# Minibinder design against a YlxR family protein

The target is a YlxR family protein from a Myxococcales bacterium.

Target sequence: MSAPIRTCVGCRQRREQASLLRMRRLGHGVVVPAERRGTGGGAHGRSAYLCPERACLERAIKRGGLSRAFAREGRVSVDGPTLWAALHESIRRRTRHYERSAVAPDLVSGYCQLLAIETAMLASGREA

Starting binder sequence: MDFKKYSLEEQRYMLENEGSKWSSRDFEDLYMATTDERLRINVLVKVRRKFGLDAAMEVIHSVQ

All structures here, and all judgments of whether a change strengthens, weakens or maintains binding, come from computation rather than measurement.

## Candidate 1: E37H, L44M, I60V

With E37H, L44M and I60V, predicted binding is much weaker than for the starting binder, which remains the working design. Originally, binder Glu37 hydrogen-bonds to the backbone of target Leu107 and touches Val108, while binder Leu44 and Ile60 rest against target Tyr111 and Cys112, respectively. The candidate cannot be placed reliably on the target, so no single substitution can be blamed.

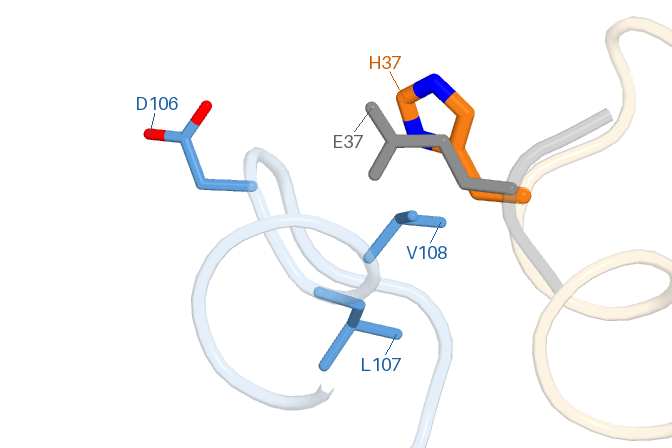
E37H near target Asp106, Leu107 and Val108, with the old side chain gray, the new one orange and target residues blue. Dashes in these pictures mark polar contacts in a single prediction; only those that persist from model to model count as bonds in the text.

## Candidate 2: Y31R, L44F, I60N

The calculation strongly disfavors Y31R, L44F and I60N, and they are dropped. Binder Tyr31 only grazes target Val108 and Cys112. Phenylalanine at 44 might crowd target Tyr111, and asparagine at 60 replaces a hydrophobic contact with a polar group, but there is no dependable bound model to test either idea.

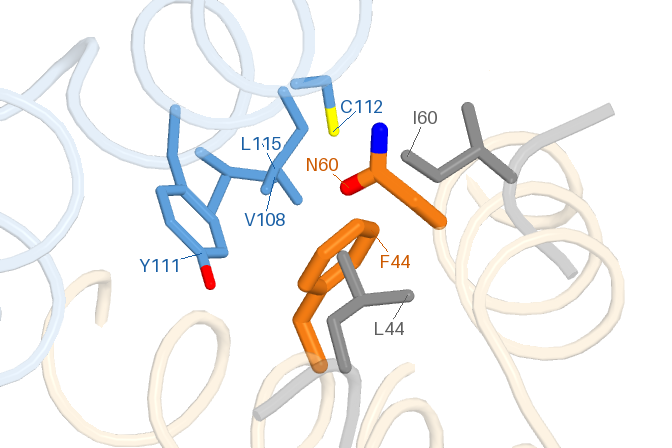
L44F and I60N with target Val108, Tyr111, Cys112 and Leu115.

## Candidate 3: Y31S, E37H, R38H

Combining Y31S, E37H and R38H gives what is expected to be a far weaker binder, so none is kept. In the working design, Arg38 hydrogen-bonds to the target backbone at Glu99 and Ser101. Histidine is shorter and mostly neutral, so it may replace Arg38 and Glu37 poorly, although the candidate's placement is too uncertain to tell.

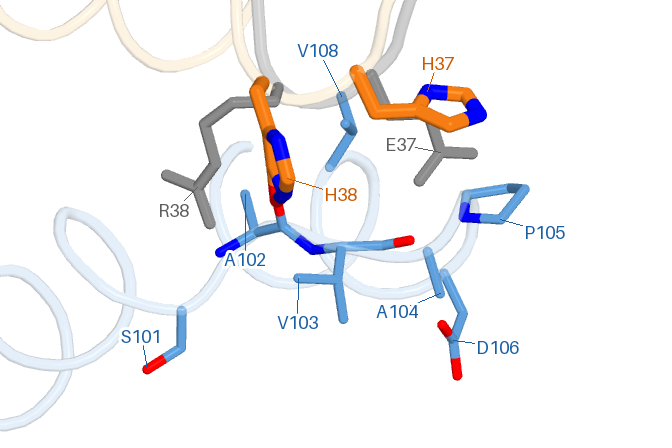
R38H and E37H beside target Ser101 through Asp106 and Val108.

## Candidate 4: V45S

V45S makes the modelled interaction stronger. Valine, on binder helix 3, merely leans against target Glu99; serine keeps that contact and adds a hydrogen bond. Binder Ile41 now touches Glu99 too. A hydroxyl probably suits this acidic neighbor better than a hydrocarbon does. The candidate becomes the working design.

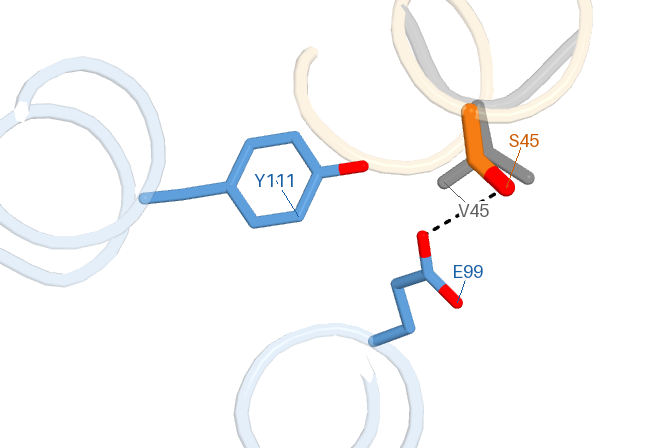
V45S with target Glu99 and Tyr111.

## Candidate 5: L44I, R48V, M57R

Predicted binding becomes much weaker with L44I, R48V and M57R, and the set is discarded. Binder Arg48 forms a salt bridge with target Glu118, despite lying near the like-charged Arg92, and valine cannot supply that bridge. M57R puts a charge where methionine meets target Leu115 and Ala116. Either could be costly, but no trustworthy complex emerges.

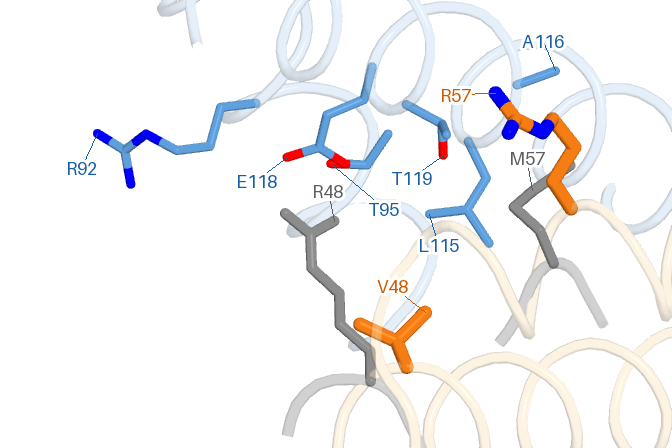
R48V and M57R with target Arg92, Thr95, Leu115, Ala116, Glu118 and Thr119.

## Candidate 6: Y31K, E37H, R40G

Y31K, E37H and R40G together weaken the modelled interaction greatly and are not retained. Lys31 and His37 make no lasting target contact, and Gly40, like the arginine before it, only brushes target Val108. Besides Glu37's hydrogen bond, those from binder Arg38 to the backbone of target Tyr98, Glu99 and Ser101 disappear. A new salt bridge from binder Arg48 to target Glu99 apparently cannot compensate.

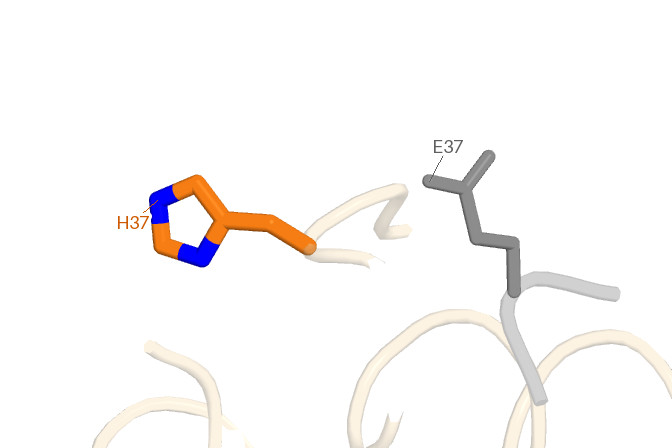
E37H, with the old binder laid onto the new pose and no target residue close enough to draw.

## Candidate 7: E37D, R38F

The pair E37D and R38F is heavily disfavored by the calculation and set aside. Aspartate keeps the charge of binder Glu37 with less reach, while phenylalanine cannot donate Arg38's hydrogen bonds. Both could loosen the hold on the target backbone, though the model settles on no credible arrangement.

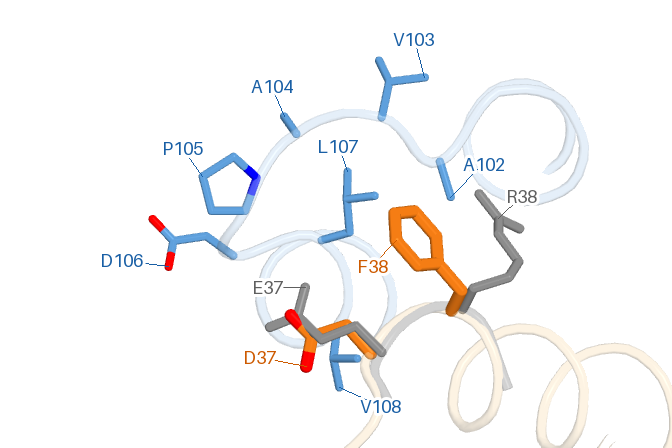
R38F and E37D along target Ala102 through Val108.

## Candidate 8: R38E

With R38E alone, predicted binding is far weaker, and arginine stays. Glutamate touches target Ala102 but loses the hydrogen bonds to Tyr98, Glu99 and Ser101, where a target helix gives way to a loop. Backbone carbonyls in such a place typically welcome a positive hydrogen-bond donor, which likely explains why an acid fares poorly.

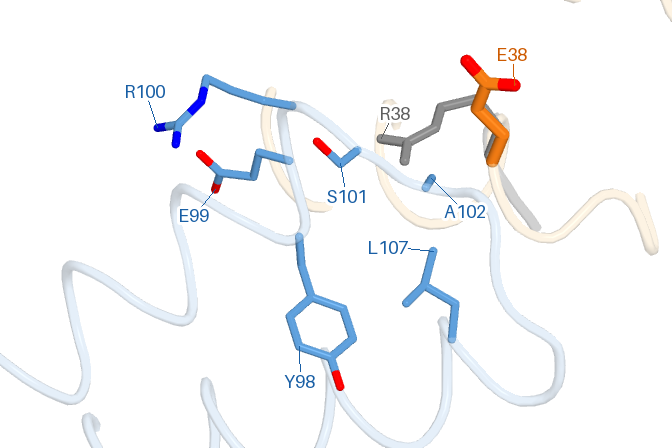
R38E with target Tyr98 through Ala102 and Leu107.

## Candidate 9: Y31W, I41V, R48Y

A design carrying Y31W, I41V and R48Y is expected to be a much weaker binder and is not taken forward. Trp31 reaches target Val108, and Val41 keeps isoleucine's hydrophobic partners but leaves Glu99. Tyr48 trades the Glu118 salt bridge for contact with Leu115 and a hydrogen bond to Thr119.

Binder Ser45 gains a hydrogen bond to target Tyr111, but on binder helix 4, Leu53 loses Glu118 and Met57 loses Leu115 and Ala116. These losses and the missing bridge may outweigh the gains.

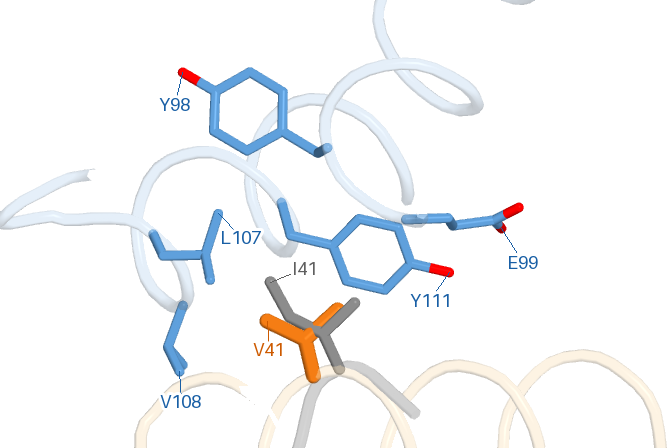
I41V with target Tyr98, Glu99, Leu107, Val108 and Tyr111.

## Candidate 10: I41L, M57F

Under I41L and M57F, the modelled interaction gets much weaker, so neither is adopted. Binder Ile41 nestles among target Glu99, Leu107, Val108 and Tyr111, and Met57 lies against Leu115 and Ala116. Both replacements are hydrophobic, so shape may be the problem, but the bound structure is too uncertain to show it.

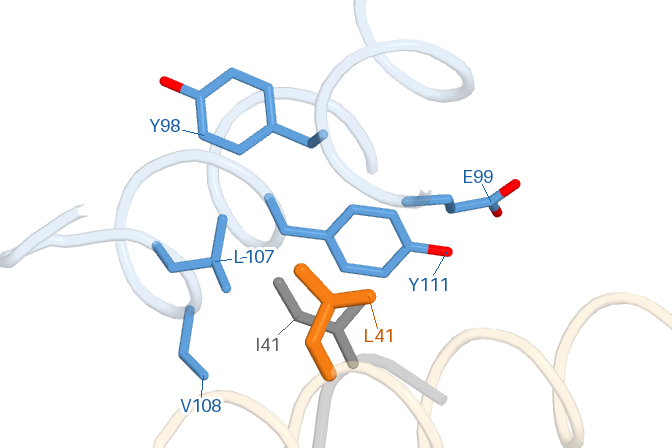
I41L amid target Tyr98, Glu99, Leu107, Val108 and Tyr111.

## Candidate 11: I41T, L53M, I60L

I41T, L53M and I60L leave predicted binding far weaker, and the working design stands. Threonine brings a hydroxyl to a largely hydrophobic site. The other substitutions reshape binder side chains facing target Leu115, Glu118 and Thr119 (position 53) and Cys112 (position 60). Without a reliable placement, the cause stays open.

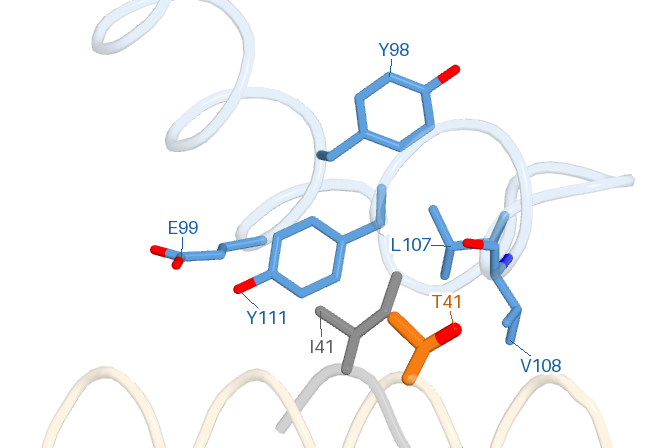
I41T beside target Tyr98, Glu99, Leu107, Val108 and Tyr111.

## Candidate 12: R38N, M57L

The calculation strongly disfavors R38N with M57L, and both are dropped. Asparagine can donate hydrogen bonds but lacks arginine's length and charge, and leucine branches where methionine is slender. No convincing complex is obtained, so these remain only possible reasons.

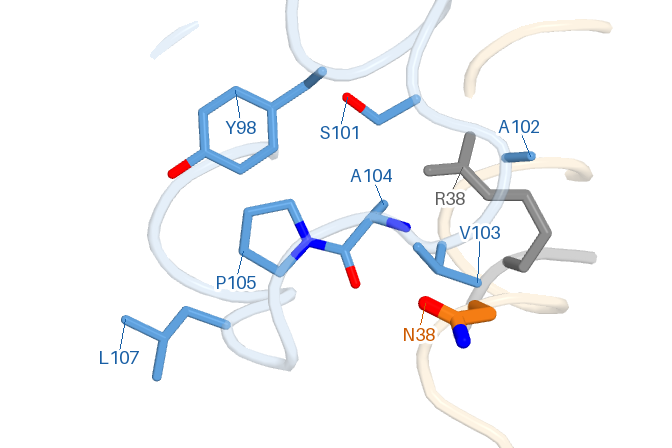
R38N with target Tyr98, Ser101 through Pro105, and Leu107.

## Candidate 13: R38L, S45Q, A56L

Introducing R38L, S45Q and A56L weakens the modelled interaction sharply, and none is carried forward. Leucine cannot make binder Arg38's hydrogen bonds, and glutamine lengthens the side chain paired with target Glu99. Binder Ala56, which only skims target Leu115, gains bulk. The unreliable pose leaves their separate effects unknown.

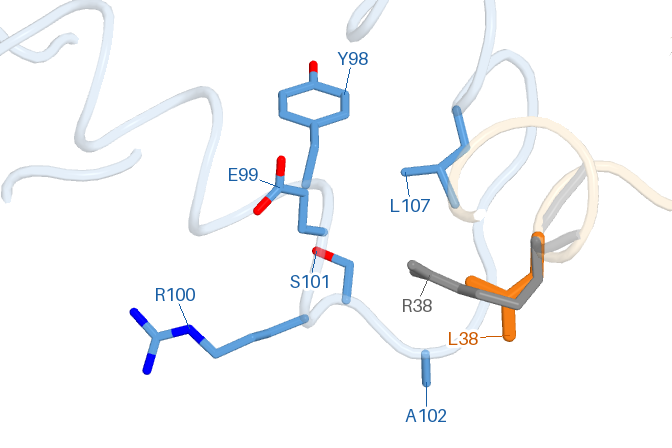
R38L, with the variant laid onto the earlier design's pose, beside target Tyr98 through Ala102 and Leu107.

## Candidate 14: R12K, I41V

With R12K and I41V, predicted binding is stronger, and both enter the working design. Binder position 12 makes no sustained target contact before or after. Val41 gives up target Glu99 but keeps Leu107, Val108 and Tyr111, while binder Glu37 and Arg40 settle against Leu107 and Val108, respectively.

The smaller side chain may let its neighbors approach, though Lys12 could contribute indirectly. I41V also appears in candidate 9, suggesting that the accompanying substitutions caused the predicted loss there.

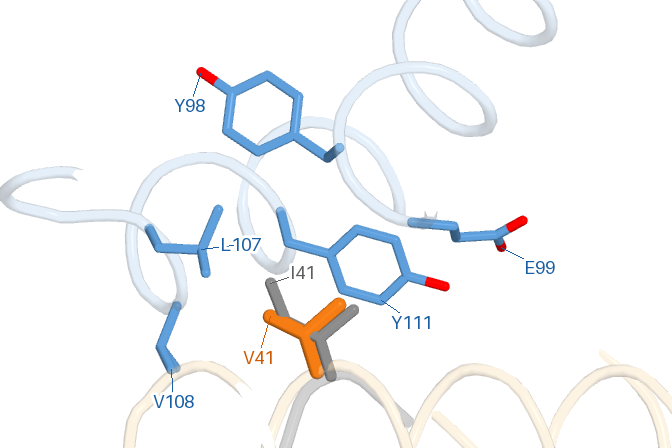
I41V surrounded by target Tyr98, Glu99, Leu107, Val108 and Tyr111.

## Candidate 15: V41F, D54E, A55E

V41F, D54E and A55E yield what is expected to be a far weaker binder and are discarded. Phe41 picks up target Tyr98 and Ala102 but loses Val108. Neither new glutamate holds a target contact, whereas Asp54 grazed Thr119.

Binder Ser45 and Arg48 gain contact with target Tyr111 and Leu115, respectively, but binder Glu37 loses its hold on Leu107 and Arg38 its hydrogen bond to Tyr98. The ring may be pushing these neighbors away.

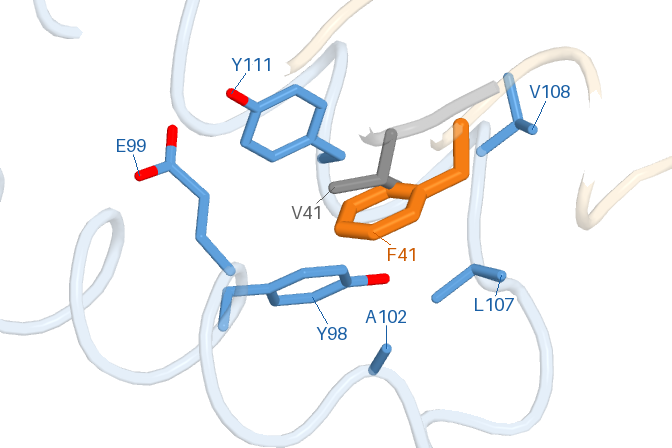
V41F with target Tyr98, Glu99, Ala102, Leu107, Val108 and Tyr111.

## Candidate 16: S20D, S45V

The modelled interaction gets weaker with S20D and S45V, so both serines stay. Binder position 20 has no persistent target contact either way. Val45 touches target Glu99 and Tyr111 but cannot make serine's hydrogen bond. This mirrors candidate 4 and supports a role for the hydroxyl, though S20D may contribute.

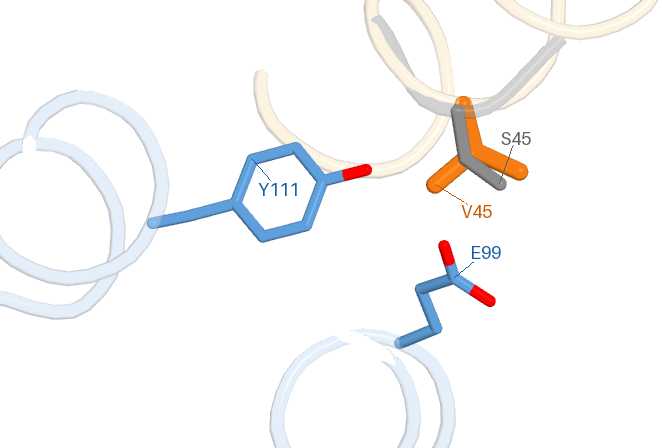
S45V with target Glu99 and Tyr111.

## Candidate 17: W22F, R40M, V63A

The calculation favors W22F, R40M and V63A, which join the working design. Binder positions 22 and 63 form no stable target contacts before or after. Met40 lies against target Val108 as arginine did, and binder Arg38 gains contact with Leu107. An uncharged side chain plausibly suits Val108 better, but the gain cannot be assigned to one substitution.

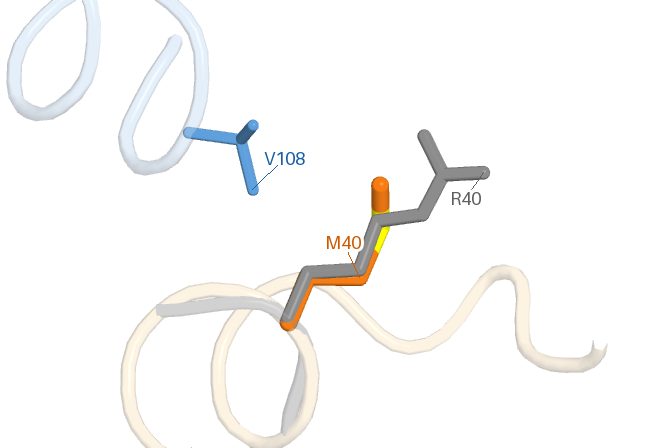
R40M with target Val108.

## Candidate 18: R49Y

R49Y leaves predicted binding essentially unchanged and is not kept. Binder Arg49 has only a glancing contact with target Glu99, and tyrosine has no consistent partner, so this position probably contributes little.

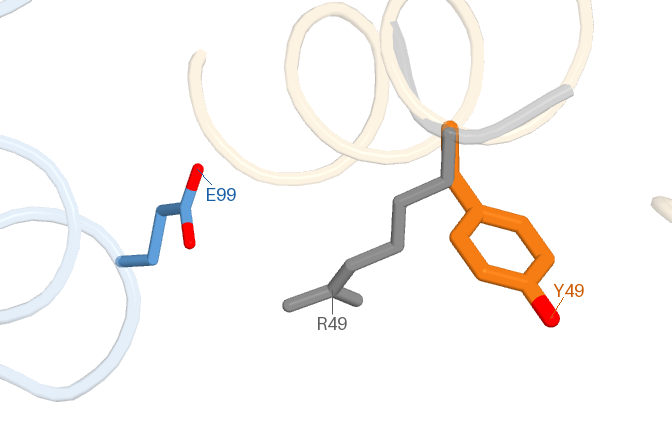
R49Y with target Glu99.

## Final design and what the target wants

The best design is candidate 17, which carries R12K, W22F, R40M, I41V, V45S and V63A. Its interface is modelled with confidence, and its predicted binding is much stronger than the starting binder's.

Final binder sequence: MDFKKYSLEEQKYMLENEGSKFSSRDFEDLYMATTDERLMVNVLSKVRRKFGLDAAMEVIHSAQ

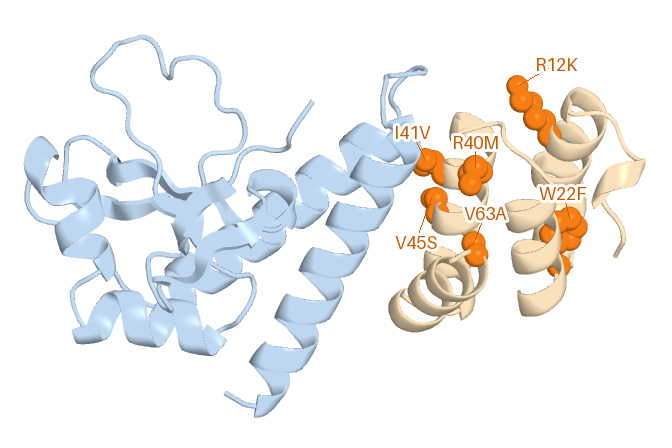
The final complex, with the target pale blue, the binder pale orange and side chains that differ from the start as orange spheres.

The predictions favor an interface carried by binder helices 3 and 4. At its polar end, Arg38 supplies a long, positive donor for the backbone of target Tyr98, Glu99 and Ser101, and Glu37 hydrogen-bonds to the backbone of Leu107 and Val108. Every candidate replacing either is strongly disfavored, though only R38E is tested alone. Binder position 45 does best with a small hydroxyl for target Glu99, and Arg48 provides the salt bridge to Glu118.

The remaining contacts are mainly hydrophobic. The favored binder has a compact Val41 among target Leu107, Val108 and Tyr111, with Met40 on Val108 and Leu44 on Tyr111. Binder Leu53, Met57 and Ile60 cover the target helix from Cys112 to Thr119.

The calculations argue most directly against an acid at binder position 38 and valine in place of Ser45. Combined substitutions also suggest avoiding a ring or polar group at 41, removal of the charge at 48, and even conservative swaps at 44, 53, 57 and 60, although none of these is tested in isolation.